Editing a nanobody against a bacterial MmcQ/YjbR family DNA-binding protein

Target sequence: MNLAQLRNYFTTKAGSFEDFPFDETTMVIKIQNKMFALIALEKDPLEISLKCDPYLAESFRTQYKAVSAGYHLNKRHWNSIVLDGSIPNKVVLEMIDHSYQLVFDKLTKKNKAEIEKLIEE

Starting nanobody, numbered sequentially along the chain: QVQLQESGGGTVQPGGSLKLSCSAAPEDFSSLRAAGWFRQAPGQEREFVAGIFLTIGAAYYADSVKGRFTISRDNAMNAVYLQMNSVKAEDTAVYYCAASDRGGIVTGKGRYDYWGQGTQVTVSS

A model of the two together, with the target as the first chain:
């Protein structure tokens, strides 16, 4: 999975946008100013960091060599994934959706309603 | 082209248990991204109960059912289940199975493209 495919998939996440809050090489994907994905653009293969339920995060680290604890992030709640082809694309996309859902769940009722309205259109 | 069919509805006493099933045809749940259960009581809007990402198995629940209901999938049986435990009168509703082949959140009804006809659950003594 390459950067163009990732960026295209992120456009399907209602309310999401790209930002570079730390440096020019770490692309951060946010909803309502909360991050749910970080992409290390200078790495080859690409590396993406995603929020994950703590128990599922440990399960993924055991199941996939390409998954490790999030670097410079809360290690209980964030995984880093090397996009080297060893993880099926469908699984990576659902890891992204899981991260999006977790961040969405922590939004206020007002902000959730705004995003849900975009999904229903 | 997926048709969903719920089963397992009926009458149950408060504190009891009931298991709902959802089947998909002609394609099975392995070709889908998400499944969910919604419910609608008379005079109310259809509300989220539980949802699951079908590939990774992550599940989500409405606050009103957390700890009492469990959503699961069985790829061998081509089924998605809702196990309802410790049921309350407030759980009386028509329960709808829903599914999608798209990405997105599993808690929003707008994500789901396919809907079953619903099965009645009645909690009464």
């Amino acid at each position: 999975m390459n950067l163009a495919q990732l960026r295209n998939y992120f456009t399907t996440k209602a309310g999401s946008f790209e930002d570079f809050p730390f440096d020019e090489t770490t692309m951060v994907i946010k909803i309502q100013n909360k991050m749910f994905a970080l992409i290390a653009l200078e790495k080859d293969p690409l590396e993406i960091s995603l929020k994950c339920d703590p128990y599922l995060a440990e399960s993924f680290r055991t199941q996939y060599k390409a998954v490790s604890a999030g670097y410079h992030l809360n290690k209980r709640h964030w995984n880093s994934i090397v996009l080297d082809g060893s993880i099926p694309n469908k699984v990576v996309l659902e890891m992204i959706d899981h991260s999006y859902q977790l961040v969405f769940d922590k939004l206020t009722k007002k902000n959730k309603a705004e995003i849900e309205k975009l999904i229903e259109e | 082209q997926v048709q969903l069919q719920e089963s397992g509805g009926g009458t149950v006493q408060p504190g009891g248990s009931l298991k709902l099933s959802c089947s998909a045809a002609p394609e099975d749940f392995s070709s889908l991204r998400a499944a969910g259960w919604f419910r609608q009581a008379p005079g109310q809007e259809r509300e989220f109960v539980a949802g699951i990402f079908l590939t990774i198995g992550a599940a989500y629940y409405a606050d009103s059912v957390k700890g009492r209901f469990t959503i699961s999938r069985d790829n061998a049986m081509n089924a998605v289940y809702l196990q309802m435990n410790s049921v309350k009168a407030e759980d009386t509703a028509v329960y709808y199975c829903a599914a999608s082949d798209r990405g997105g959140i599993v808690t929003g009804k707008g994500r789901y493209d396919y809907w079953g006809q619903g099965t009645q659950v009645t909690v009464s003594s």

Every structure and outcome here is a prediction, and none comes from measurement.

Q: Nanobody I56, in CDR2, packs against target F60, E94 and H98, while the backbone of G104, in CDR3, hydrogen-bonds to target D97. What do I56->T and G104->K do?

A: Predicted binding is much weaker, so the starting design remains the current lead. No reliable pose emerges. Threonine may cover the aromatic patch poorly, or lysine may crowd the interface.

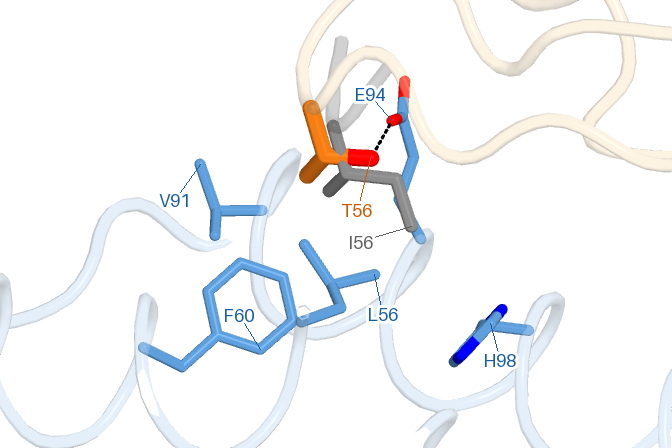
I56->T beside target F60, E94 and H98, with the old side chain gray, the new one orange and target residues blue. Here and below, any dashes link polar atoms that lie close in one sampled model; the discussion ignores those that don't recur across predictions.

Q: R33, in CDR1, hydrogen-bonds to target Y9 and forms salt bridges with E94 and D97. CDR3's I105 lies against target Y100, Q101, F104 and I119. How do R33->F and I105->H fare?

A: Predicted binding is about the same, and neither edit is kept. F33 packs against target L93, E94 and D97, perhaps offsetting the lost charge pairing. H105 retains the isoleucine's partners except target Q101.

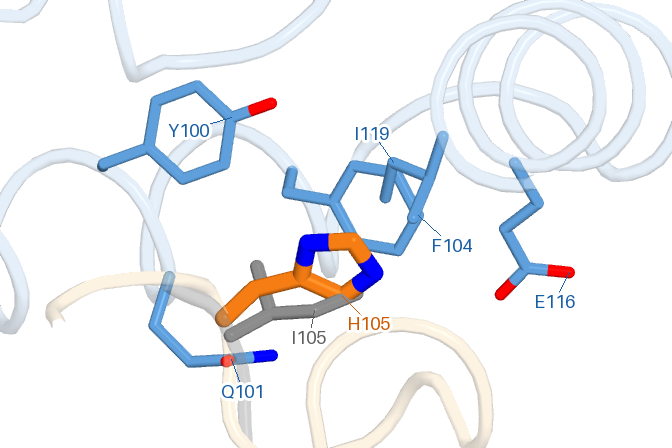
I105->H near target Y100, F104 and I119.

Q: CDR1's L32 grazes target K90, and CDR3's G103 brushes target Y9, K13 and D97. What follows from L32->F and G103->L?

A: The variant is dropped, with weaker predicted binding. F32 finds no lasting partner. L103 settles against target Y9 and L93, possibly displacing nanobody R33, which loses its bonds to target Y9 and E94.

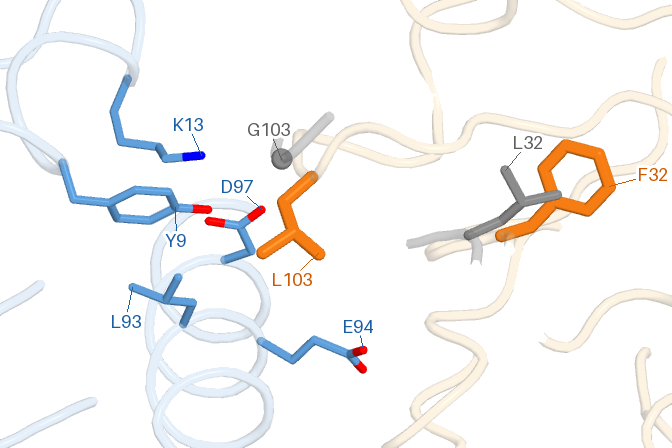
L32->F and G103->L, with target Y9, L93 and E94.

Q: CDR2's L54 skims target E94, and CDR3's T107 hydrogen-bonds to target Q101. What about L54->I with T107->N?

A: Predicted binding is stronger, making this the current lead. I54 stays peripheral, while N107 rests against target F104. Nanobody L32 gains a backbone hydrogen bond to target K90, and nanobody A58 meets target H98, suggesting a better overall fit that neither edit can claim alone.

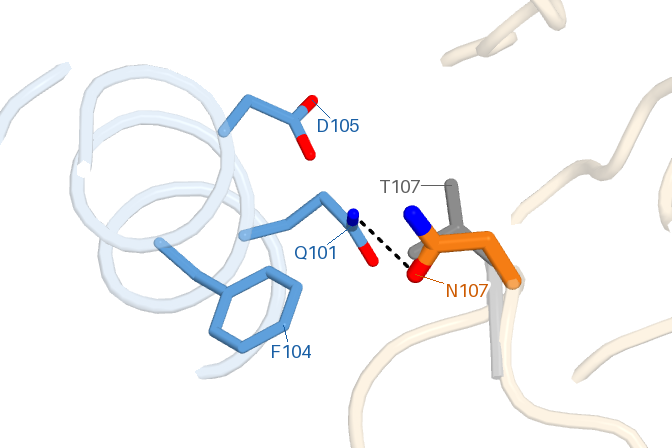
T107->N near target Q101, F104 and D105.

Q: I56 still sits against target F60, E94 and H98, and G104 now just reaches target K13. How do I56->W and G104->Y compare?

A: Predicted binding is far weaker, and the current lead stands. W56 keeps target F60 but trades E94 and H98 for Q63 and Y64, while Y104 leans on target T12. The rings may be too bulky for the original fit.

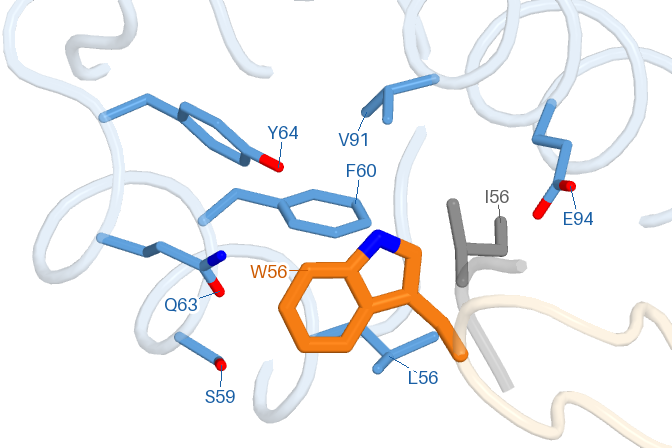
I56->W beside target F60, Q63 and Y64.

Q: R33 contacts target Y9, K90, L93 and D97, and I56 covers target F60, E94 and H98. What happens with R33->N and I56->R?

A: Much weaker predicted binding rules this variant out. It has no dependable pose to inspect, but asparagine cannot form a salt bridge, and arginine brings charge to a largely nonpolar patch.

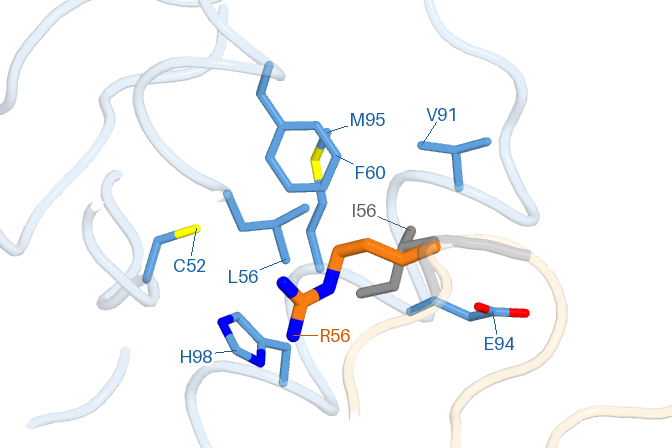
I56->R laid onto the earlier design's pose, near target F60, E94 and H98.

Q: CDR2's T55 hydrogen-bonds to target E94 through both side chain and backbone. What does T55->K do alone?

A: Predicted binding becomes much weaker, so threonine stays. K55 packs against target V91 and E94 but loses the side-chain hydrogen bond, and nanobody L32 and R33 lose contact with target K90. Lysine probably fits poorly and may repel that nearby positive charge.

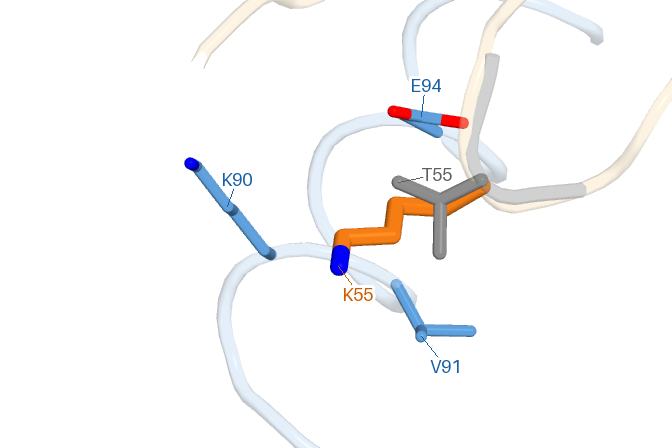
T55->K among target K90, V91 and E94.

Q: With T55 bonded to target E94 and CDR3's D101 lacking a steady partner, what comes of T55->S and D101->R?

A: Predicted binding is essentially unchanged, as is the current lead. S55 preserves the bonds to target E94 and adds one to K90, while R101 remains unengaged. A small hydroxyl side chain seems to suit position 55.

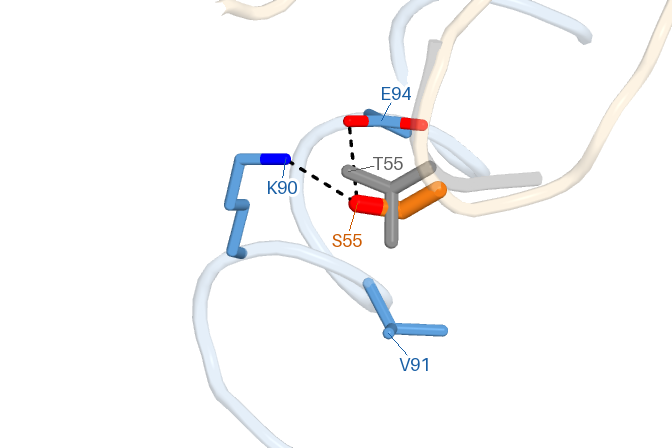
T55->S among target K90, V91 and E94.

Q: R111, in CDR3, has no consistent contact with the target. Does R111->Q matter?

A: Predicted binding is stronger, and the variant becomes the current lead. Q111 packs against target I119, and nanobody N107 gains a hydrogen bond to target D105. A shorter, neutral side chain may sit more comfortably by that hydrophobic residue.

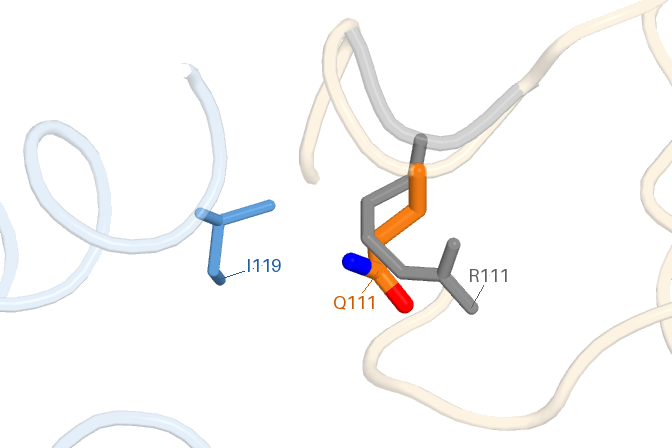
R111->Q beside target I119.

Q: The backbones of L32 and G104 hydrogen-bond to target K90 and D97, respectively. What is the effect of L32->I and G104->K?

A: The pair gives far weaker predicted binding and is discarded. Both bonds vanish: I32 only grazes target K90, and K104 brushes target K13 and Q101. Branching at 32 may shift the backbone, or K104 may be repelled by target K13.

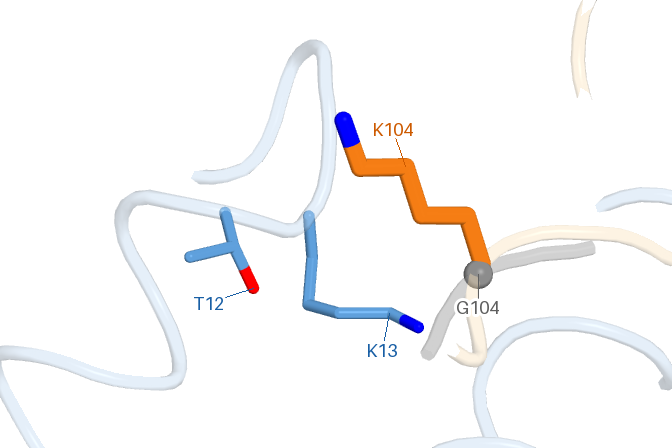
G104->K near target T12 and K13.

Q: R33 engages target Y9, K90, E94 and D97, while G103 lightly touches target Y9, K13 and D97. Where do R33->I and G103->N lead?

A: Predicted binding is much weaker, so neither carries forward. N103 packs against target Y9 and hydrogen-bonds to D97, but I33 scarcely reaches target K90 and E94. The new contacts apparently cannot replace arginine's network.

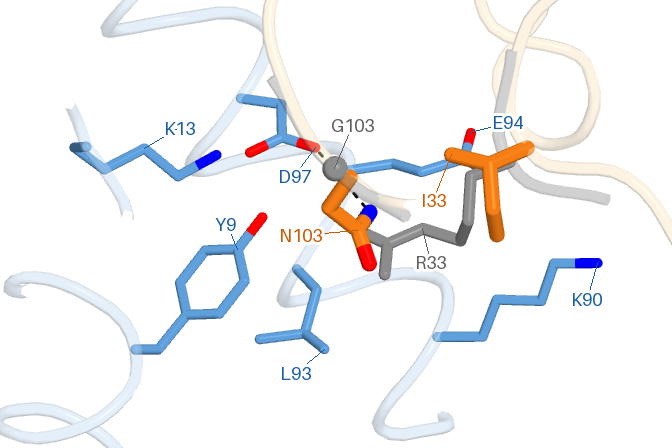
R33->I and G103->N, with target Y9, K90, E94 and D97.

Q: R33 pairs with target E94 and D97, and the backbone of CDR3's V106 hydrogen-bonds to target Q101. How do R33->N and V106->S perform?

A: This variant is set aside, its predicted binding far weaker. S106 adds a side-chain hydrogen bond to target Q101, but N33 merely skims target E94. Since phenylalanine was tolerated at 33, reach may matter there alongside charge.

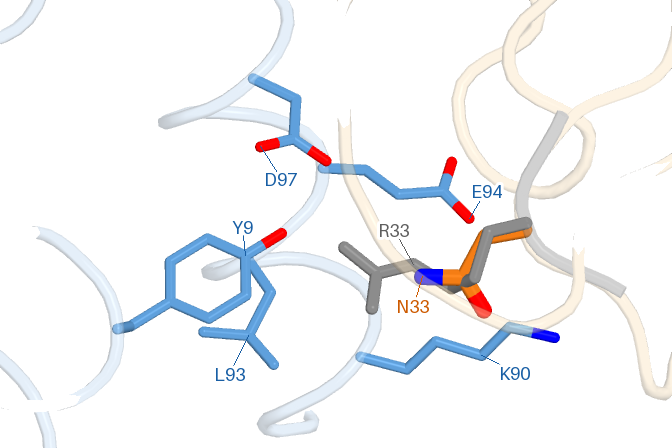
R33->N near target Y9, E94 and D97.

Q: CDR2's F53 lies across target D97, H98 and Q101, and I54 grazes target E94. What changes with F53->Q and I54->V?

A: Predicted binding holds about level, and the current lead stays. Q53 still packs against target D97 and H98, and a hydrogen bond to the target's E94 backbone may compensate for losing Q101. V54 remains peripheral.

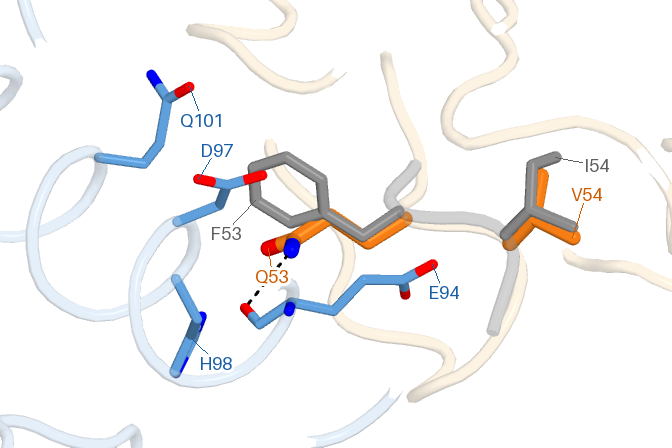
F53->Q and I54->V, with target E94, D97, H98 and Q101.

Q: G103 brushes target Y9, K13 and D97, and V106 bonds to target Q101 through its backbone. What results from G103->V and V106->I?

A: Predicted binding is weaker, and both edits are dropped. V103 contacts target K13 and D97, and I106 adds packing against target Q101, but nanobody I105 loses target Y100 and Q101. Added bulk may nudge CDR3 out of place.

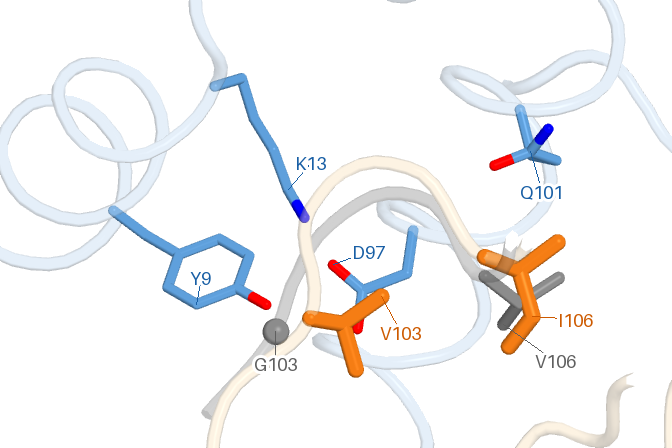
G103->V and V106->I, with target K13, D97 and Q101.

Q: F53 rests on target D97, H98 and Q101. What does adding a hydroxyl through F53->Y do?

A: Weaker predicted binding leaves phenylalanine in place. Y53 hydrogen-bonds to target Q101 and the D97 backbone, yet loses H98. Packing against that histidine, which glutamine preserved, may be worth more than the new bonds.

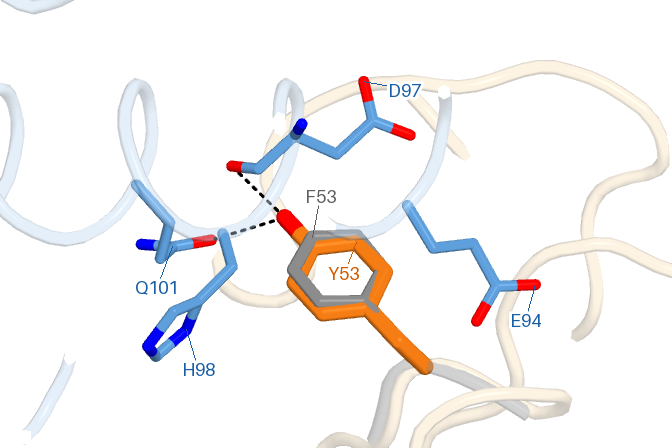
F53->Y near target D97, H98 and Q101.

Q: G104's backbone bonds to target D97, while CDR3's G108 has no steady contact. What do G104->V and G108->L bring?

A: Predicted binding is stronger, and both edits join the current lead. L108 packs against target E116, and nanobody V106 against target Q101. V104 gives up the backbone bond and only brushes target K13 and Q101, while nanobody I105 loses target Q101 and I119. Leucine's added surface may outweigh these losses, though neither edit is tested alone.

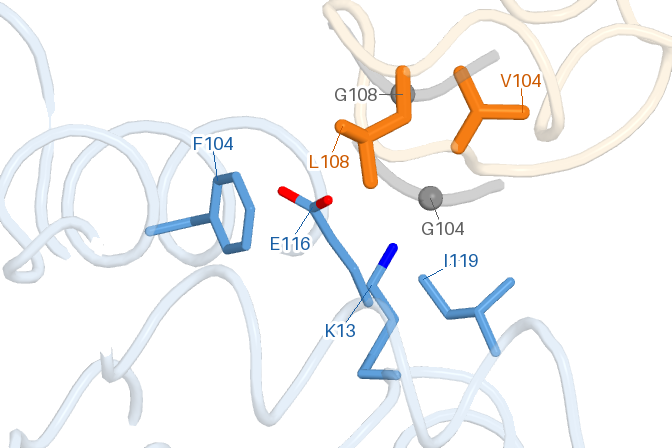
G104->V and G108->L, with target K13, F104 and E116.

The best design overall carries L54->I, G104->V, T107->N, G108->L and R111->Q, and its predicted binding is much stronger than at the start.

Final sequence: QVQLQESGGGTVQPGGSLKLSCSAAPEDFSSLRAAGWFRQAPGQEREFVAGIFITIGAAYYADSVKGRFTISRDNAMNAVYLQMNSVKAEDTAVYYCAASDRGVIVNLKGQYDYWGQGTQVTVSS

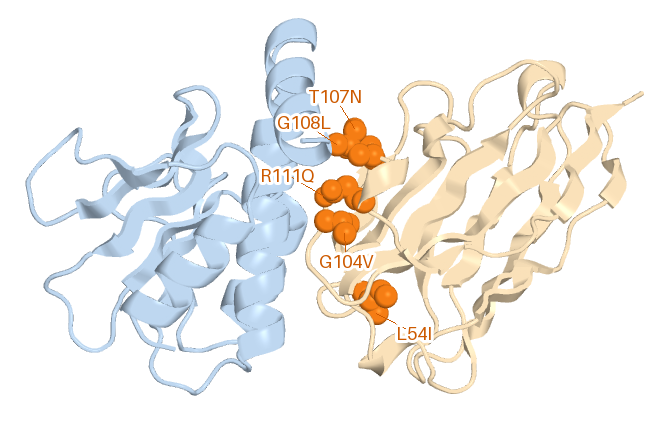
The final complex, with the target pale blue, the nanobody pale orange and side chains that differ from the start as orange spheres.

The predictions favor a binder that covers the target helix from K90 to F104. On the nanobody, they favor a long arginine at 33 for target E94 and D97, a small hydroxyl side chain at 55 for target E94, and isoleucine at 56 for target F60 and H98. Phenylalanine or glutamine at 53 maintains packing against target H98. In CDR3, they favor I105 against target Y100 and F104, V106 and N107 at target Q101, leucine at 108 reaching target E116, and neutral glutamine at 111.

The clearest edits to avoid, each tested alone, are lysine at 55 and tyrosine at 53. Paired edits also caution against short side chains at 33, replacing L32, I56 or G103, and lysine or tyrosine at 104. New contacts appear to help only when the central fit survives.